# Antibody mutations at the surface of a DinB family protein

The target was a DinB family protein from unclassified Anaerolineae.

Target sequence: MSHPLDDLISLAERTYVRLEAEQLIEDCLMNANPEPMNRLLEELVMAGMDSLIVLREILSVIRSVKSTINQEGMEVQHDLRKTLSQFGIGWPRDPSGGTPESYWHIYHYGLYQEIKAHAPWLKMEDQLILEEICNEAGKRVNKIVRRLVLLKDLEETVMDWINGLIHEIAHSTNLYPWSRQASFHH

Starting antibody Fv, numbered sequentially along each chain: VH: EVQLVQSGAEVKKPGESLRISCKGSGYGFLSYRLEWVRQMPGKGLEWMGDIFLLDSKATYSPSFQGHVTISADKSISTAYLQWSSLKASDTAMYYCARRNNANPGKRGYWGQGTLVTVSS VL: DIVMTQTPLSLPVTPGEPASISCKSSQSLYDSDAGASGLTWYLQKPGQSPQLLIYWGSFRASGVPDRFSGSGSGTDFTLKISRVEAEDVGVYYCQNSLSSRRTFGQGTKLEIK

In silico complex, binder last:
């Protein structure tokens, strides 16, 4: 039975879980190591079914952090496109046919080498400036992608734990007599 | 230290049953999927399936669905690969591996392999 | 299942020279949430278990030398070795690591000429 005070207590508990999750995720990202999250998940599952609410909150935080970091990547791409436009250079096409809005281009396709091949009108000093700009953007994107990949691993792990708990609950429910048809109670 | 230790080599006849094992230590065993990979003599790697140890729910490659059983014993951090009736074509090396995802600090973790020989 | 096709299947190289291995998937391995493709490279040295080289298309696993690099996106992937050494001999495999069914390529056997 929900009471306004009970709702407030639940909100405080969820807020606490979110703050702890945010700190733990940042530690995992800083150290490039998912193991602290995996250890927390084992402890929560060992604590029982009440853990499902906490696991869902953790999942929500992971997804929120992913969205923020992905937006940072999109901003790096946007800023680089704007800079290239100021040199009269369009955004190169992804040669593999992938999505052109992905900052993956900065990271994987040697963007500067493609620009150099298709912008012969640039003076040497401008080419050196662009090379440094592209190299710096590449470093930023590499860091962003490594963090997104780690967050993907964490998300999959939490999803596996959530699905595991749901599966065990469904098994237990099917085994109890109260799941039988009411017509047999005559 | 992370380790996956597999059971020893087996020599069997067609029609016999067999269960081989993979014991994990040094990590949160329940937190990872454990995969089975077959390598027939002189051939490449074949993904057979995996198991999430918490719920013991297995996923199978279509090529192996119905031919093998993947299971686990959580209490001893051990996964199993089992045949109810071996065939000569099951002669192969079998590896277990911890599913390696985005962790940049790890080389991936594989068992040492279990050689299964099925011959009459 | 996603089919993974490697070329070449056999790659004789002279020590000190570069090597390049192609892997193509029958479906895109790009994951927009990760901003990367779920493709993994392994090396299996003679008589050993496979070892992780590259994950998520381009990240080197811990302890893998800088001469190894992965590139590509979507369906077309390349593993490059800038200067082949004797210890690089073995069979290289790509693997679909995006989907739950983690199929391998056929393998590329790298040999010293």
């Amino acid at each position: 039975m929900s009471h306004p005070l009970d709702d407030l207590i639940s909100l405080a508990e969820r807020t606490y879980v979110r703050l702890e999750a945010e700190q733990l995720i940042e530690d995992c990202l800083m150290n490039a190591n998912p193991e602290p999250m995996n250890r927390l998940l084992e402890e929560l599952v060992m604590a029982g079914m009440d853990s499902l609410i906490v696991l869902r909150e953790i999942l929500s935080v992971i997804r929120s952090v992913k969205s923020t970091i992905n937006q940072e990547g999109m901003e790096v791409q946007h800023d680089l496109r704007k800079t290239l436009s100021q040199f009269g250079i369009g955004w190169p096409r992804d040669p593999s046919g992938g999505t052109p809005e992905s900052y993956w281009h900065i990271y994987h396709y040697g963007l500067y080498q493609e620009i150099k091949a298709h912008a012969p009108w640039l003076k040497m000093e401008d080419q050196l400036i662009l090379e440094e700009i592209c190299n710096e953007a590449g470093k930023r994107v590499n860091k962003i992608v490594r963090r997104l990949v780690l967050l993907k691993d964490l998300e999959e792990t939490v999803m596996d734990w959530i699905n595991g708990l749901i599966h065990e609950i469904a098994h237990s429910t099917n085994l109890y007599p109260w799941s039988r048809q009411a017509s047999f109670h005559h | 230290e992370v380790q996956l230790v597999q059971s020893g080599a087996e020599v069997k006849k067609p029609g016999e049953s067999l269960r081989i094992s993979c014991k994990g230590s040094g990590y949160g065993f329940l937190s990872y999927r454990l995969e089975w990979v077959r390598q027939m003599p002189g051939k490449g790697l074949e993904w057979m399936g995996d198991i999430f140890l918490l719920d013991s729910k297995a996923t199978y490659s279509p090529s192996f669905q119905g031919h093998v059983t993947i299971s686990a014993d959580k209490s001893i951090s051990t996964a199993y690969l089992q045949w109810s009736s071996l065939k000569a074509s099951d002669t192969a090396m079998y590896y277990c591996a911890r599913r390696n995802n985005a962790n940049p600090g790890k080389r991936g973790y594989w068992g040492q392999g279990t050689l299964v020989t099925v011959s009459s | 299942d996603i089919v993974m096709t490697q070329t070449p299947l056999s790659l004789p190289v002279t020590p000190g020279e570069p090597a390049s291995i192609s892997c193509k998937s029958s479906q895109s391995l790009y994951d927009s949430d990760a901003g990367a493709s779920g493709l993994t490279w392994y090396l299996q040295k003679p008589g050993q278990s496979p070892q992780l080289l590259i994950y998520w298309g381009s990240f080197r696993a811990s302890g893998v030398p800088d001469r190894f690099s992965g590139s590509g996106s979507g369906t077309d992937f390349t593993l490059k070795i800038s200067r082949v050494e004797a210890e690089d001999v073995g069979v290289y495999y790509c693997q679909n690591s995006l989907s739950s069914r983690r199929t391998f390529g056929q393998g590329t056997k790298l040999e010293i000429k």

All structures and binding effects described here came from computational prediction, not from laboratory experiments.

## CDR-L1 and the heavy-chain loops

The first mutant combined heavy-chain D55S with light-chain Y30F. D55, in CDR-H2, had rested against target G164 and H167, while Y30, in CDR-L1, had hydrogen-bonded to target S102 and packed against W104. The pair was expected to enhance affinity and became the reference, the design on which further mutations were built. S55 kept only the contact with G164, F30 just grazed W104, and light-chain S58 and F59 lost touch with target Y107. These losses did not explain the gain, and neither mutation could be credited alone.

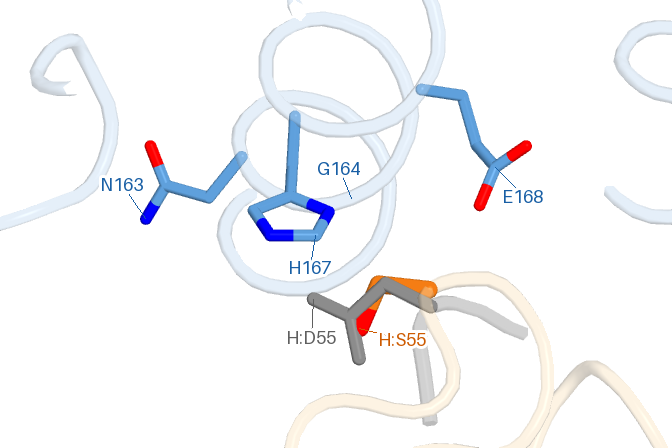
Heavy-chain D55S near target N163, G164, H167 and E168, with the old side chain gray, the new one orange and target residues blue. The close-ups each come from a single predicted structure, whose polar contacts are dashed; the text goes by what most predictions agree on, which may be fewer bonds.

Heavy-chain Y32L came with light-chain D33N. Y32, in CDR-H1, had packed against and hydrogen-bonded to target E35 and N38; D33 had formed a salt bridge with target K66, close to the like-charged E155. This mutant was predicted to be damaging and was dropped. L32 made no stable contact, and N33 only brushed target K66 and L148. Leucine's side chain cannot hydrogen-bond, a plausible cause, although the salt bridge vanished too.

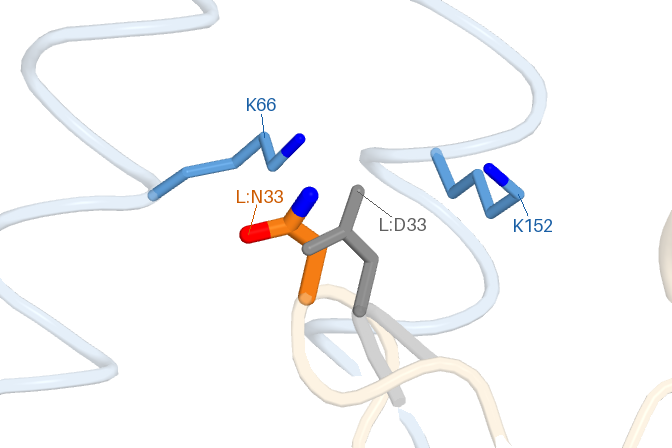
Light-chain D33N beside target K66 and K152.

Light-chain G35K added a long side chain to CDR-L1, where glycine had scarcely reached target W104 and V145. It was predicted to be advantageous and joined the reference. K35 packed against target W104 and L148. Lysine has a hydrocarbon stem beneath its charged tip, and that stem probably covered nonpolar surface that glycine left open.

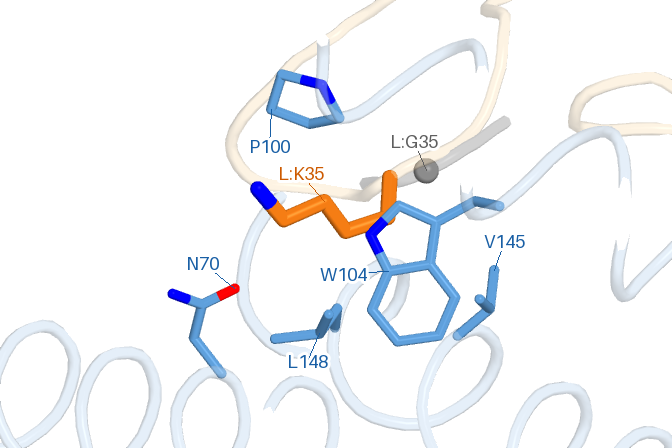
Light-chain G35K among target N70, P100, W104, V145 and L148.

In heavy-chain Y27Q/N103R, the tyrosine had lacked a stable contact, while N103, in CDR-H3, had hydrogen-bonded to the backbone of target A32 and leaned on P34. Predicted affinity was essentially unchanged, so the reference stayed. Q27 reached target R39, and R103 lay against target A32 and N33 without the hydrogen bond, apparently an even trade.

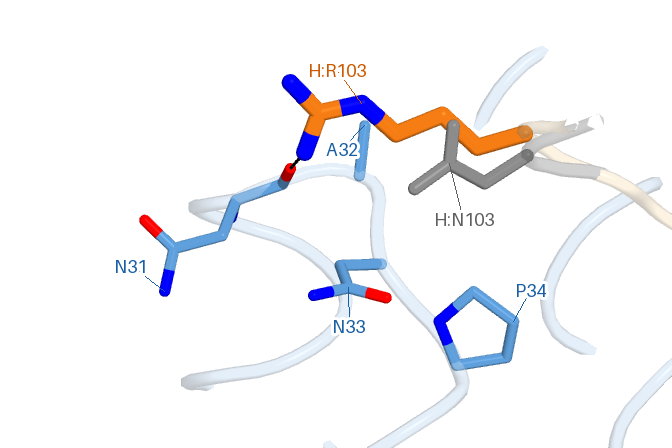
Heavy-chain N103R beside target N31, A32, N33 and P34.

## CDR-H2 and CDR-L1 against the target's helices

Heavy-chain L54F/S56G altered CDR-H2, where L54 had packed against target W161 and G164 and S56 had no lasting contact. The mutant was expected to enhance affinity and became the new reference. F54 kept leucine's partners and added target V45, M46, L165 and E168, while G56 stayed out of contact. Heavy-chain Y27, L30 and S31 also gained contacts. The larger ring probably filled this mostly hydrophobic patch better, though glycine may have helped the loop adjust.

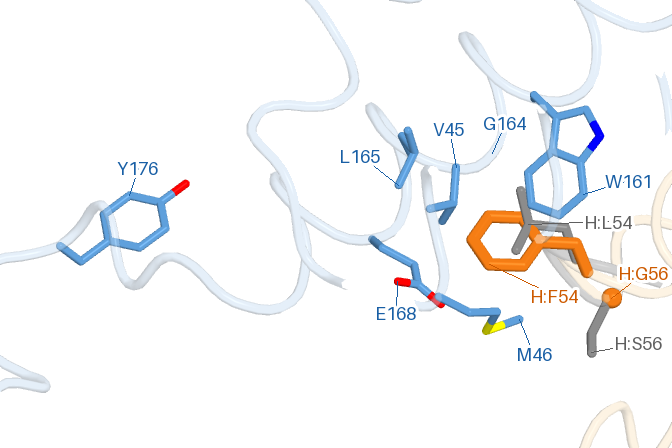
Heavy-chain L54F/S56G with target V45, M46, W161, G164, L165, E168 and Y176.

Light-chain F30W enlarged a ring that by then lay against target E101 and W104. It was predicted to be tolerated, with no advantage, and was not kept. W30 also reached target H105, but light-chain S73 lost its contact with E101. The site seemed to have room for a bigger ring without rewarding it.

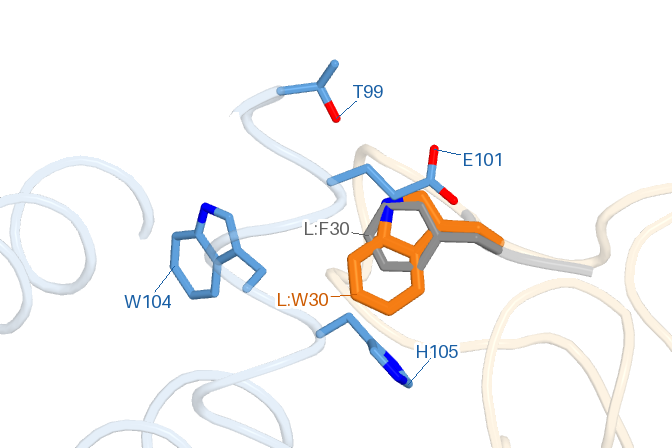
Light-chain F30W near target T99, E101, W104 and H105.

Heavy-chain F54L and light-chain K35G restored two starting residues, replacing the ring on the patch around target W161 and the lysine on target W104 and L148. Together they were expected to reduce affinity, and the reference stood. L54 lost target V45, M46 and E168, while G35 exchanged lysine's packing for a backbone hydrogen bond to target H108. The salt bridge between heavy-chain R98 and target E35 also disappeared. Reduced packing was the likely cause, though each site's share was unclear.

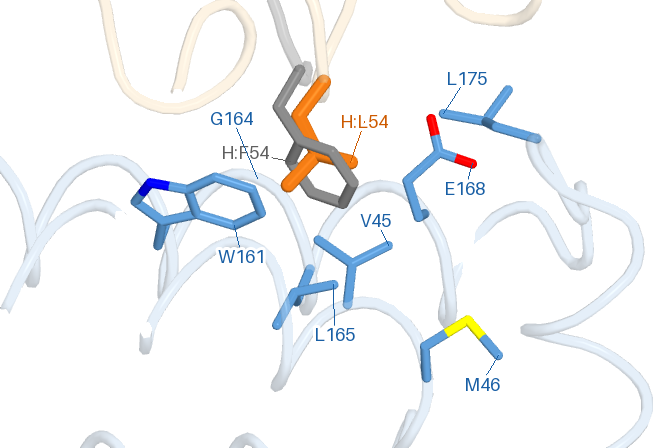
Heavy-chain F54L with target V45, M46, W161, G164, L165, E168 and L175.

Light-chain D33Y replaced the aspartate that paired with target K66 near the acidic E155. Affinity was predicted to hold steady, and D33 was retained. Y33 packed against target K66, L151, K152 and E155 and hydrogen-bonded to E155. These contacts, with the like-charge pairing removed, may simply have offset the lost salt bridge.

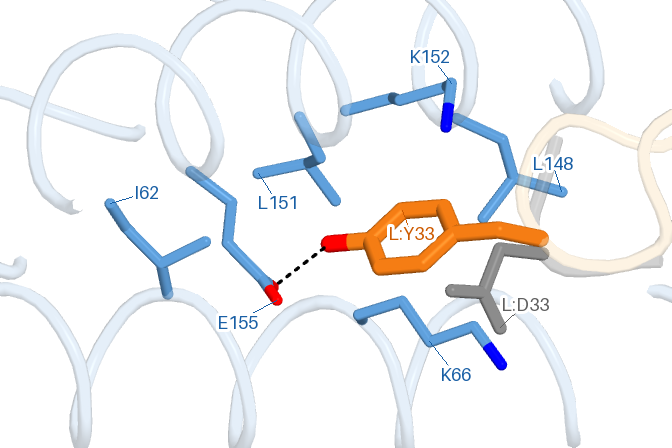
Light-chain D33Y among target I62, K66, L148, L151, K152 and E155.

Heavy-chain R98K and light-chain D33S changed residues that had formed salt bridges with target E35 and K66, respectively. The combination was predicted to be tolerated but no better, and was set aside. K98 hardly reached E35, whereas S33 hydrogen-bonded to K66, and heavy-chain Y27 gained a hydrogen bond to target E43. Neither bridge appeared indispensable, which pointed toward Y32L as the likelier source of the earlier loss with D33N.

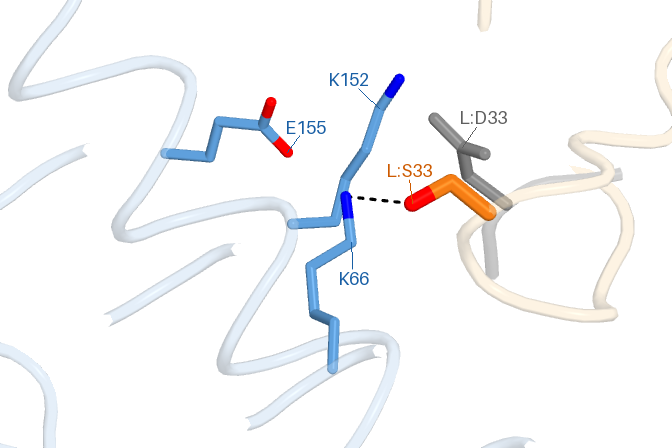
Light-chain D33S near target K66, K152 and E155.

## The heavy-chain loops and CDR-L2

Heavy-chain K57D reversed the charge of a CDR-H2 residue that had rested on target H167. No real change in affinity was expected, and the lysine stayed. D57 lost that contact and sat near the like-charged target D160. The absence of a penalty suggested that this position contributed little.

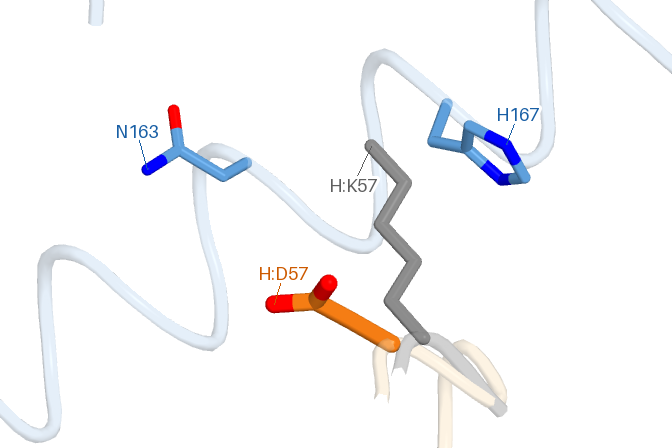
Heavy-chain K57D beside target N163 and H167.

Heavy-chain N101K lengthened a CDR-H3 residue that had only skimmed target D153. Predicted to be neutral, it was not adopted. K101 packed against D153 and hydrogen-bonded to target T157, but formed no salt bridge. The cost of ordering a flexible side chain may have cancelled the new contacts.

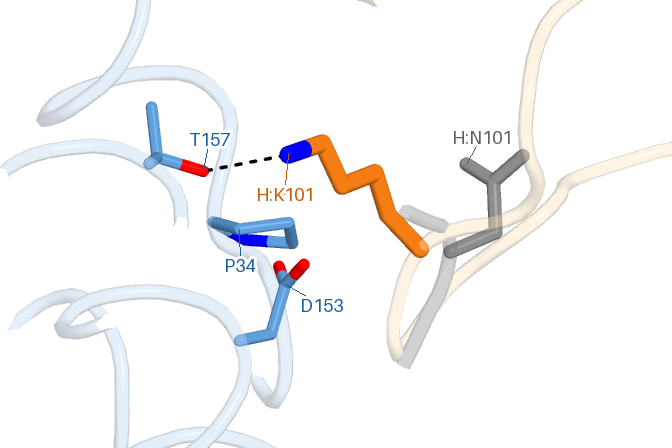
Heavy-chain N101K near target P34, D153 and T157.

Heavy-chain F52Y added a hydroxyl to a CDR-H2 ring that had packed against target D160 and W161. This mutation was predicted to be damaging and was discarded. Y52 still touched D160, but traded packing on W161 for a hydrogen bond to its backbone. Light-chain F30, K35 and S73 each lost a contact as well. Accommodating the hydroxyl may have shifted the antibody at the expense of packing elsewhere.

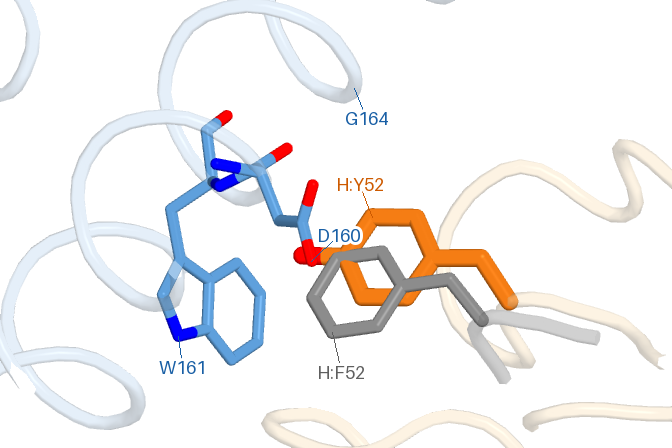
Heavy-chain F52Y against target D160, W161 and G164.

Heavy-chain R33S was paired with light-chain F59H. R33, in CDR-H1, had formed a salt bridge with target D160, and F59, in CDR-L2, had lain against target V145 and R146. The mutant was expected to reduce affinity sharply and was rejected. Its position on the target could not be modelled reliably, so the new contacts were unknown. Losing the charge pair, making the ring more polar, or both could have been responsible.

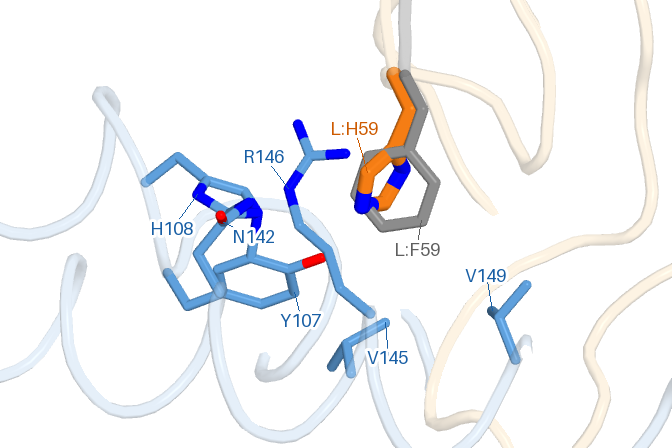
Light-chain F59H, laid onto the reference's pose, with target Y107, H108, N142, V145, R146 and V149.

Heavy-chain F29L shrank a CDR-H1 residue that had made only glancing contact with target E42. It was predicted to be tolerated without benefit, leaving the reference unchanged. L29 hydrogen-bonded to E42 through its backbone, an interaction that needs no particular side chain, so the ring probably mattered little to the interface.

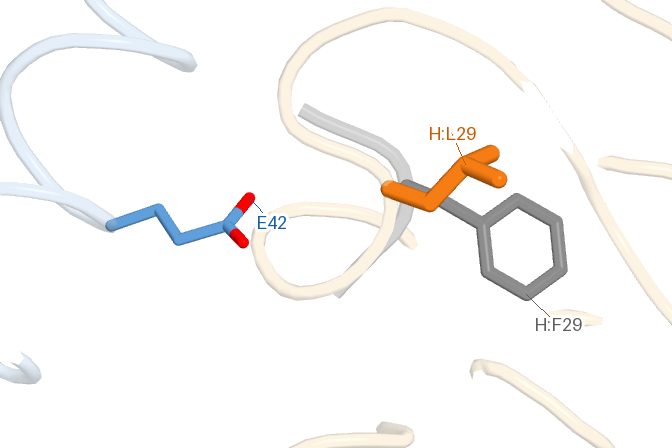
Heavy-chain F29L beside target E42.

Heavy-chain F54L/N100P replaced the ring on the patch around target W161 and a CDR-H3 asparagine with no stable target contact. The pair was expected to reduce affinity and was not carried forward. L54 touched target V45, W161 and L165 but lost M46, G164 and E168, and P100 made no lasting contact. Heavy-chain L30, S31 and R98 also lost interactions. Proline may have strained its loop, but both mutants that restored leucine fared worse, consistent with a preference for phenylalanine.

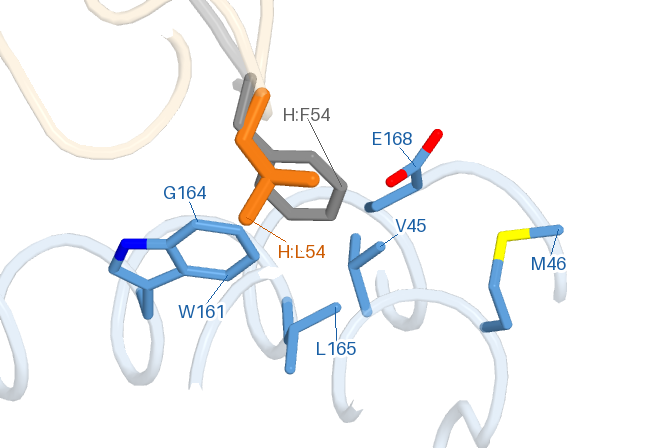
Heavy-chain F54L with target V45, M46, W161, G164, L165 and E168.

## The whole interface

The best design carried heavy-chain L54F/D55S/S56G and light-chain Y30F/G35K. It had a confidently modelled interface and was predicted to be far more advantageous than the starting antibody.

Final sequence: VH: EVQLVQSGAEVKKPGESLRISCKGSGYGFLSYRLEWVRQMPGKGLEWMGDIFLFSGKATYSPSFQGHVTISADKSISTAYLQWSSLKASDTAMYYCARRNNANPGKRGYWGQGTLVTVSS VL: DIVMTQTPLSLPVTPGEPASISCKSSQSLFDSDAKASGLTWYLQKPGQSPQLLIYWGSFRASGVPDRFSGSGSGTDFTLKISRVEAEDVGVYYCQNSLSSRRTFGQGTKLEIK

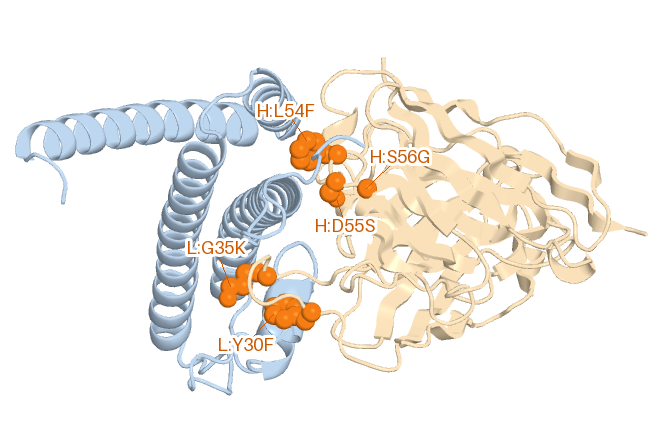
The final complex, with the target pale blue, the antibody pale orange and side chains that differ from the start as orange spheres.

The predictions favored nonpolar packing at two sites on the target's helices. Around target W161, they favored phenylalanine at heavy-chain 52 and, on evidence from paired mutations, at heavy-chain 54. At target W104 and L148, they favored the long lysine at light-chain 35, with either phenylalanine or tryptophan acceptable at light-chain 30.

They also supported keeping hydrogen-bonding heavy-chain Y32 at target E35 and N38, positively charged heavy-chain R33 at target D160, and nonpolar light-chain F59 at target V145 and R146, although none was tested alone. Light-chain 33 and heavy-chain 29, 57 and 101 were permissive, and extra contacts there brought no predicted gain. The changes to avoid were a hydroxyl on the ring at heavy-chain 52, a smaller side chain at heavy-chain 54 and, above all, replacing heavy-chain R33 and light-chain F59 together.